# Tuning a minibinder against an ACR family protein

The target is an ACR family protein from Gammaproteobacteria.

Target sequence: MPRLLRRLAVLTALLLGSGLAAASDHWVELAGERFQVEIAATEAQRARGLMYRERLEPGHGMLFIHDWFGPQAYWMKNTRIPLDILYFDEQRRLVSQHRDVPPCRTRDCPVYPSGAPARYVLELNAGEAARLGVAEGAELRFGPGIPAAAE

Starting binder: MSLSPYLKRLSEAAKNPDGKEEFIATAKEFYQLLKENATDESIENLRSMIDEFLKQSPFGLTAEEVMKKIQ

A model of the two together, with the target as the first chain:
């Protein structure tokens, strides 16, 4: 006796996972230590940076990717936590740094220039650059999935 | 937080033979932002940055002339 069970194929393959995971788990390596990073690759993302953050988790940071190679400048306006600001060239070599940069919630915020052309900027919790002992020429290595710098 | 948009516009204007007026206008916008929101030292850093861009430009302007026009 044949039992007719037509299994209805579930046709609702949701468009899951395609944009899901890779964007949230980026890391960089500096002085042999990995940091989980948020990516700031658009003008709006770079302008906001870490503004209004009450904390940055240990071992976390923000990687800023500029769409041009040249002088860069950052400030701490509306930034509530102290940071290290590290500038890297197109070969991802450290060209300058500002350590222990204080928060700024006043009208008069200092500007922290790169002093040399930069393509990438890494912001870490204040004290990380000193703990790692990073000096000019230190290599920043990218984990998988970090967006290419736009031209 | 990045100030790159101003620096990029200054760089592009400086490299454009017809970019003199845009360079001055951009420098003025950047100066006004810094005057309202930055230290006096940061304004001196603007002069130095303008000087560096002008060295790459065909304009025949000095940083002092630009600073005078934008202040």
């Amino acid at each position: 006796m044949p039992r007719l069970l037509r299994r209805l194929a579930v046709l609702t393959a949701l468009l899951l996972g395609s944009g899901l995971a890779a964007a949230s788990d980026h890391w960089v390596e500096l002085a042999g230590e990995r940091f989980q990073v948020e990516i700031a690759a658009t003008e709006a993302q770079r302008a906001r940076g870490l503004m209004y953050r009450e904390r940055l988790e240990p071992g976390h940071g923000m990687l800023f990717i500029h769409d041009w190679f040249g002088p860069q400048a950052y400030w701490m306006k509306n930034t509530r936590i102290p940071l290290d600001i590290l500038y890297f060239d197109e070969q991802r070599r450290l060209v300058s740094q500002h350590r222990d940069v204080p928060p700024c919630r006043t009208r008069d915020c200092p500007v922290y220039p790169s002093g040399a052309p930069a393509r990438y900027v890494l912001e870490l919790n204040a004290g990380e650059a000193a703990r790692l002992g990073v000096a000019e020429g230190a290599e920043l290595r990218f984990g998988p999935g970090i967006p290419a710098a736009a031209e | 937080m990045s100030l790159s948009p101003y620096l990029k516009r200054l760089s592009e204007a400086a490299k454009n033979p017809d970019g003199k007026e845009e360079f001055i206008a951009t420098a003025k916008e950047f100066y006004q932002l810094l005057k309202e929101n930055a230290t006096d030292e940061s304004i001196e850093n603007l002069r130095s940055m303008i000087d560096e861009f002008l060295k790459q430009s065909p304009f025949g302007l000095t940083a002092e002339e630009v600073m005078k026009k934008i202040q």

Every structure and binding outcome here is a prediction, with no experimental measurement behind it.

## 1. K8M and A38R

Problem: How would you describe the impact of K8M and A38R on the starting binder?

Solution: Negative, the prediction says. In helix 1, K8 forms a salt bridge with target D67 and rests against W68, while A38, in a loop, only grazes target R107, D108 and C109. Methionine cannot keep the salt bridge, but the mutant has no reliable pose, and either mutation could be responsible. The starting design remains the running best.

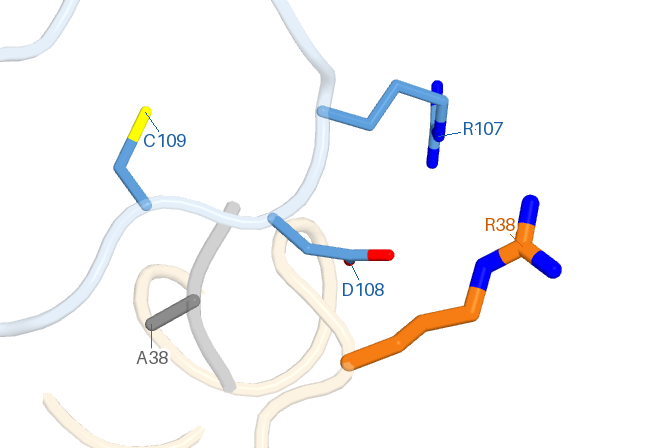
A38R laid onto the earlier design's pose, with the old side chain gray, the new one orange, and target R107, D108 and C109 blue. Only one of the repeated predictions is pictured each time, with dashes for its possible hydrogen bonds; the text counts only contacts that most of the models share.

## 2. L7I and K8F

Problem: Would the binder bind better or worse after L7I and K8F?

Solution: Far worse, by prediction, so both are dropped. The original L7 nestles against target W68, Q72 and A73. Isoleucine branches closer to the backbone and may fit less well, while phenylalanine removes the charge that pairs with target D67. With no dependable pose for the mutant, both explanations are conjecture.

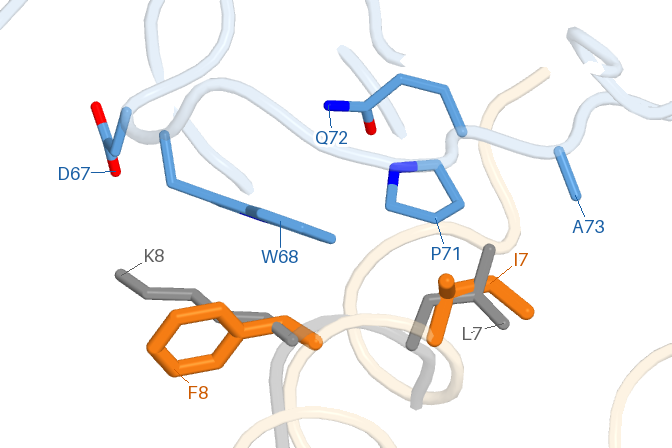
L7I and K8F with target D67, W68, P71, Q72 and A73.

## 3. S2Q and L7V

Problem: Can you tell me whether S2Q and L7V make this a weaker binder?

Solution: Yes, it is predicted to be weaker, and neither is kept. Q2 still touches target R46 and Y74 but loses the backbone hydrogen bond to R46. V7 holds on to target W68 and trades Q72 and A73 for P71. Binder S4 also loses its hydrogen bonds to target H66 and W68. Either mutation might be unsettling this stretch.

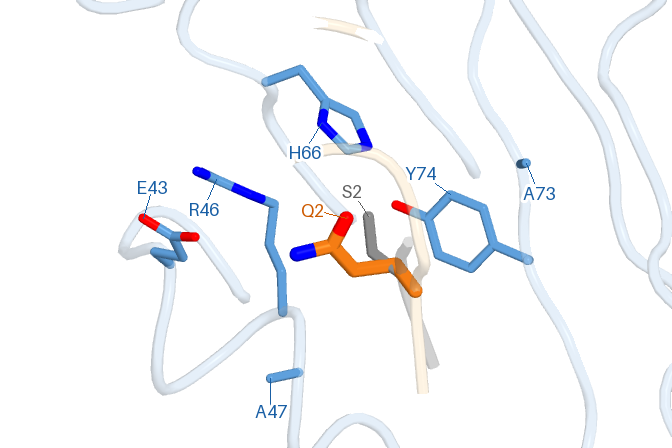
S2Q with target E43, R46, A47, H66, A73 and Y74.

## 4. M49K

Problem: Weaker or stronger: the binder with M49K?

Solution: Stronger, as modelled. In helix 3, M49 has no consistent target contact, and lysine only brushes target P71. The benefit may be indirect: binder S4 switches from target H66 and W68 to packing against Q72 and hydrogen bonding to the A73 backbone, while binder L7 exchanges target A73 for P71. This mutant becomes the running best.

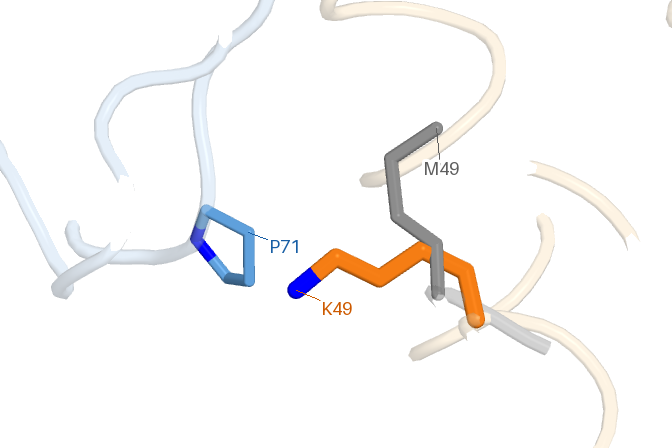
M49K beside target P71.

## 5. N45Q

Problem: Does binding survive N45Q intact?

Solution: Yes, and it is predicted to improve. N45, in helix 3, makes no lasting contact, whereas glutamine, one methylene longer, hydrogen bonds to the backbone of target V111. That foothold may help seat the binder, whose L7 and K49 now pack against target A73 and P71 respectively. N45Q joins M49K in the running best.

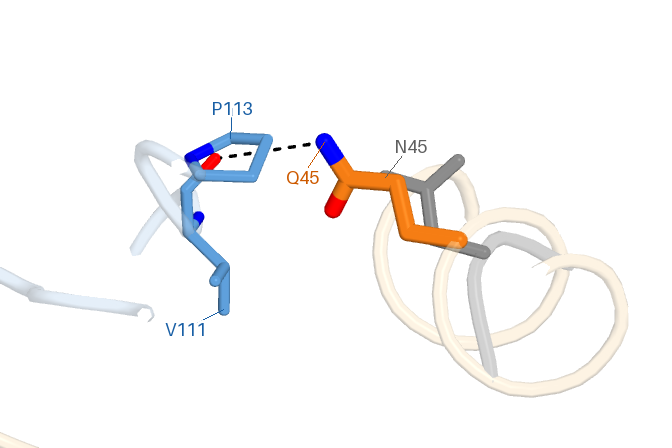
N45Q with target V111 and P113.

## 6. N37D

Problem: What is the impact of N37D on binding?

Solution: Negative, according to the prediction, so N37 stays. This helix 2 asparagine lies against target W75 and K77, hydrogen bonds to K77 and pairs its backbone with that of C109. Aspartate turns the K77 bond into a salt bridge and adds a backbone bond to target D108. These contacts don't explain the decline, though a negative charge near D108 may be costly.

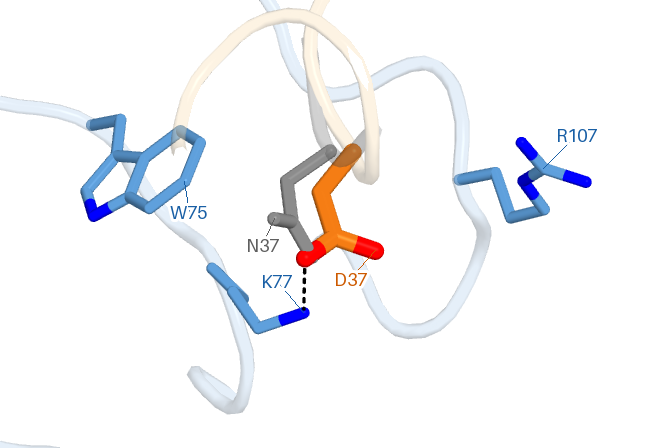
N37D with target W75, K77 and R107.

## 7. Q45M

Problem: Would binding be better or worse after Q45M?

Solution: Neither; it is expected to be similar. Methionine gives up the hydrogen bond to the target's V111 backbone and instead leans on V111 and P113. Nonpolar packing seems to compensate for the lost bond. The running best keeps Q45.

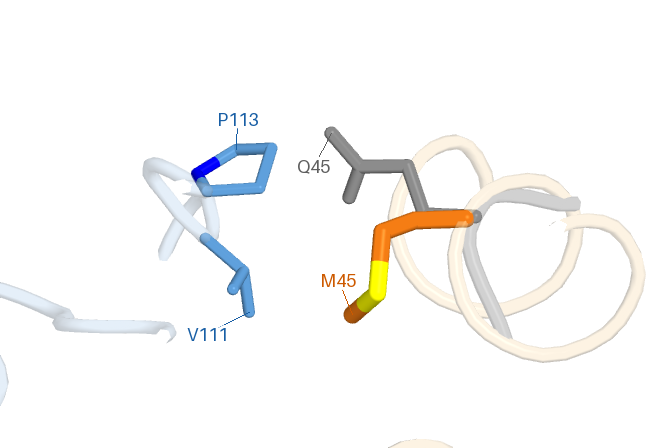
Q45M with target V111 and P113.

## 8. M1R and D40G

Problem: Might M1R and D40G make this a weaker binder?

Solution: Yes, predicted binding weakens, and both are discarded. At the binder's N terminus, M1 tucks among target R48, G49, L50, M51, W75 and E123. Arginine keeps M51 and W75 but leaves the others for A47 and K77, suggesting a poorer fit. In helix 3, G40 loses a faint contact with target D108, and glycine may loosen the helix. The two effects cannot be separated.

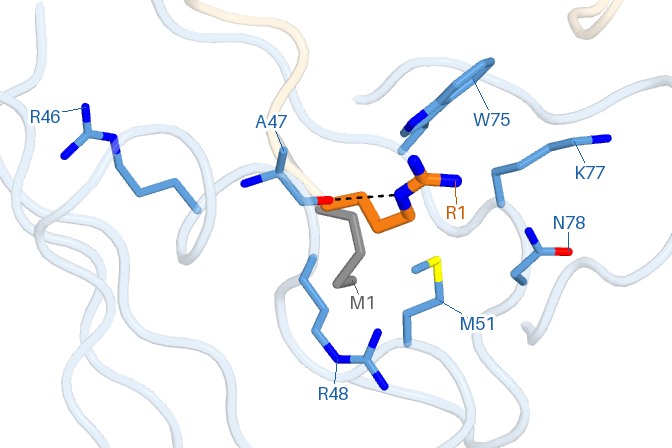
M1R with target R46, A47, R48, M51, W75, K77 and N78.

## 9. E36D

Problem: Weaker or stronger: the binder with E36D?

Solution: Neither, as computed. Both glutamate and aspartate at this helix 2 position merely skim target R107, so shortening the side chain while keeping its charge probably disturbs little. E36 is retained.

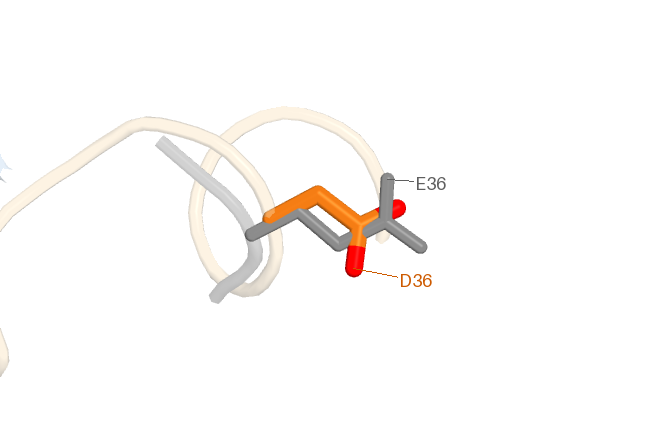
E36D, with no target residue close enough to be drawn.

## 10. M1Q and S42A

Problem: Does binding come through M1Q and S42A intact?

Solution: Yes, and modelled binding improves. Q1 keeps the packing against target R48, G49 and M51 and the backbone bond to W75. It adds hydrogen bonds to target T79, E123 and the L50 backbone, polar partners that suit an amide. In helix 3, A42 touches target V111 just as serine does. The new bonds are a plausible cause, but neither mutation is tested alone. Both enter the running best.

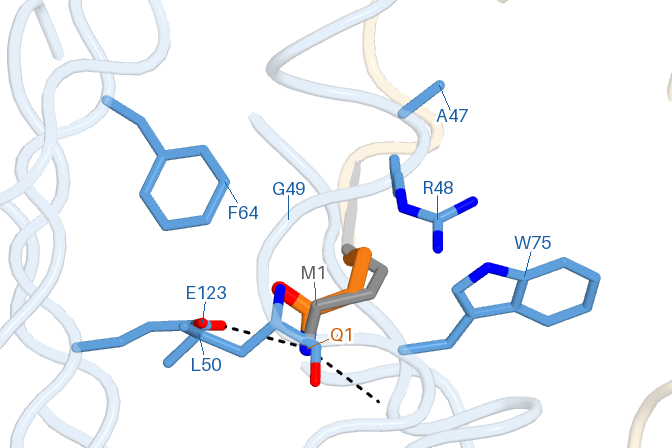
M1Q with target A47, R48, G49, L50, F64, W75 and E123.

## 11. Q1I

Problem: How would you describe the effect of Q1I on binding?

Solution: Negative, by prediction. Isoleucine preserves the backbone bond to target W75 and sits against A47, M51, W75 and K77. Its hydrocarbon side chain cannot replace the hydrogen bonds to target L50, T79 and E123, which supports the idea that they matter. Q1 stays.

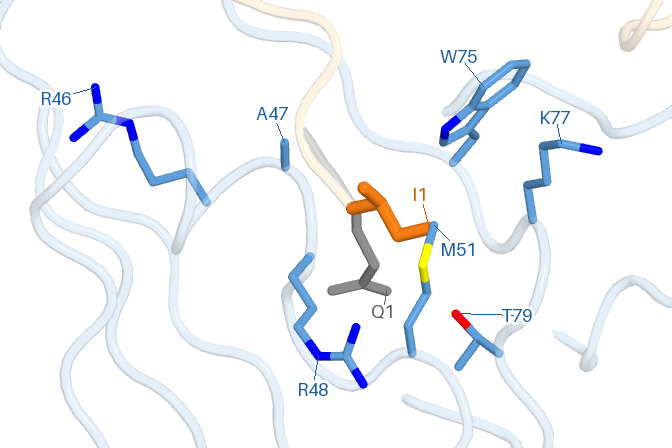
Q1I with target R46, A47, R48, M51, W75, K77 and T79.

## 12. L3Y

Problem: Would the binder bind better or worse after L3Y?

Solution: Far worse, the prediction says. In the N-terminal loop, L3 fits among target A73, W75 and V111. Tyrosine keeps the backbone bond to A73 but no longer packs against it, and binder N37 loses its packing with target K77. A bulky ring with a polar tip probably suits this nonpolar patch poorly. L3 is kept.

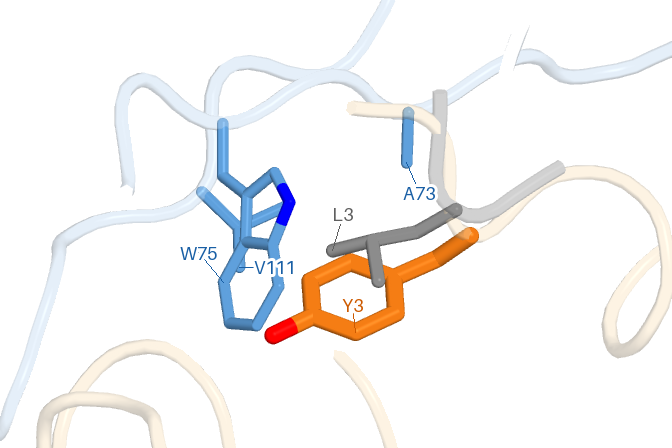
L3Y with target A73, W75 and V111.

## 13. A38Y

Problem: Could you tell me if A38Y makes this a weaker binder?

Solution: Yes, much weaker as modelled, so A38 stays. Alanine lightly touches target W75, R107, D108 and C109, and tyrosine brushes only R107 and D108. Next door, binder T39 loses its backbone bond to target C109 and its packing against P110, while binder Q45 loses its bond to target V111. The large ring appears to push the binder's loop out of place.

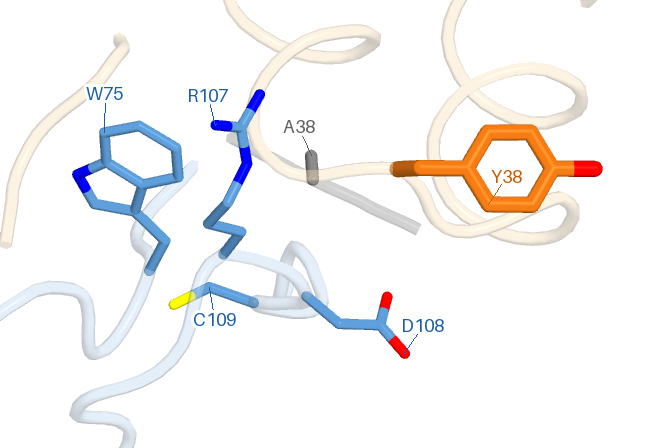
A38Y with target W75, R107, D108 and C109.

## 14. Q1M and P5Q

Problem: Weaker or stronger: the binder with Q1M and P5Q?

Solution: Weaker, by computation, and neither is carried forward. Methionine packs broadly, including against target M51, W75 and M76, and its backbone bonds to W75 and E123, but glutamine's side-chain hydrogen bonds are gone. In helix 1, Q5 contacts target E43 as proline does. The result fits a preference for Q1, although losing the rigid proline could also contribute.

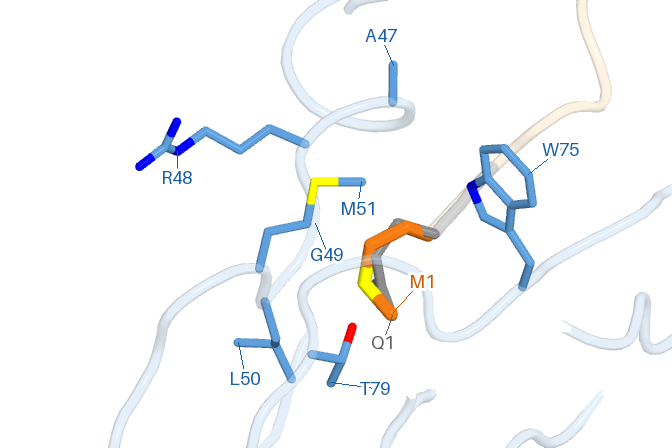
Q1M with target A47, R48, G49, L50, M51, W75 and T79.

## 15. L3W and Q45V

Problem: Does binding survive L3W and Q45V intact?

Solution: No, it is predicted to weaken sharply, so both are dropped. W3 retains leucine's contacts with target A73, W75 and V111, while V45 swaps the bond to target V111 for packing against V111 and P113. Binder Q1, meanwhile, loses its hydrogen bonds to target L50 and E123. Tryptophan's bulk may displace the N terminus, though valine, a poor helix former, may share the blame.

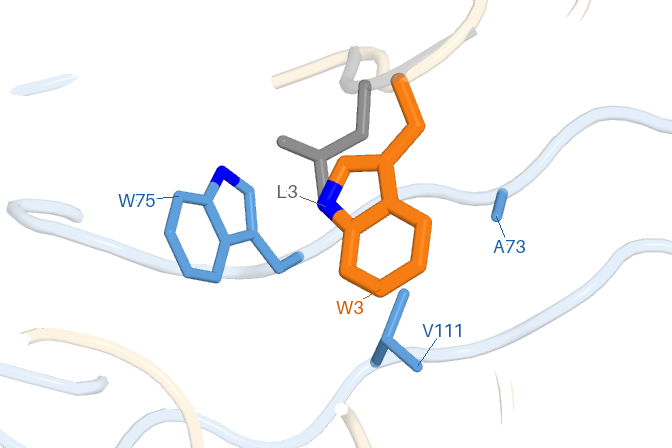
L3W with target A73, W75 and V111.

## 16. A38K

Problem: What impact does A38K have on binding?

Solution: A strongly negative one, as predicted. Of alanine's glancing contacts, lysine keeps only target R107 and D108, and it forms no salt bridge. Binder N37 loses its packing with target K77 and its backbone bond to C109, and binder Q1 loses its bond to target L50. As with tyrosine, size seems to be the trouble. A38 remains.

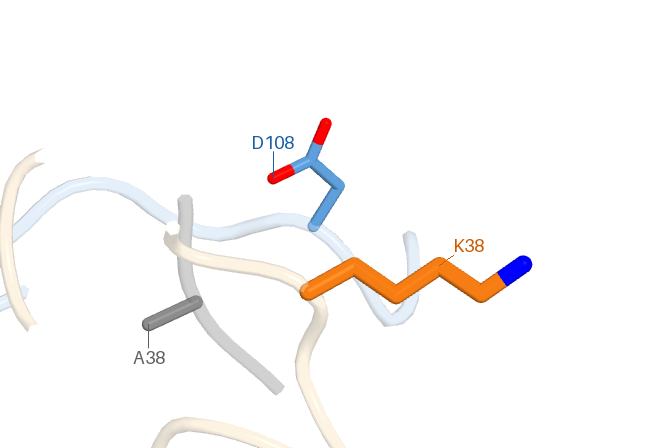
A38K near target D108, with the old binder laid onto the new pose.

## 17. P5H

Problem: Would binding be better or worse after P5H?

Solution: Neither; predicted binding is similar. Histidine only grazes target E43, where proline packs, and the pose shifts. Binder S4 loses its contacts with target Q72 and A73. Perhaps in compensation, binder F30 meets target W68, and binder Q1 gains packing against target L50 and a bond from its backbone to E123. P5 stays.

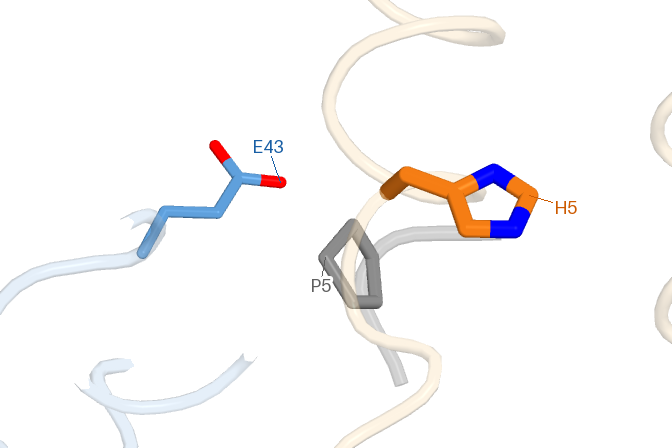
P5H beside target E43.

## What this target wants

The overall best design is mutant 10, which carries M1Q, S42A, N45Q and M49K. It is predicted to bind far better than the start, with a confidently modelled interface.

Final binder: QSLSPYLKRLSEAAKNPDGKEEFIATAKEFYQLLKENATDEAIEQLRSKIDEFLKQSPFGLTAEEVMKKIQ

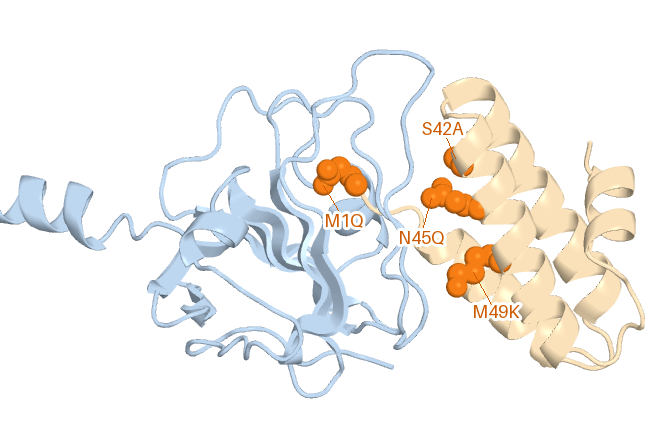
The final complex, with the target pale blue, the binder pale orange and the side chains that differ from the start as orange spheres.

The predictions favor a binder whose first three residues form backbone hydrogen bonds with target W75, R46 and A73. Position 1 does best with glutamine, which bonds to target L50, T79 and E123. Position 3 suits a medium-sized nonpolar side chain, leucine, among target A73, W75 and V111.

In helix 1, the favored design has S4 bonding to target Q72 and A73, L7 and S11 against target W68, and a positive K8 paired with target D67. Binder S2, L7 and K8 look worth preserving, although the evidence comes only from double mutants.

Further along, the predictions favor a neutral N37 against target W75 and K77, and a small A38 that seems to let binder N37 and T39 pair with the target's C109 backbone. In helix 3, they favor glutamine or methionine at position 45, beside target V111, and lysine at 49, beside target P71. Binder positions 5 and 36 tolerate histidine and aspartate respectively. The changes they argue against are aromatic rings at position 3, large side chains at 38, aspartate at 37 and replacements that give up the hydrogen bonds of Q1.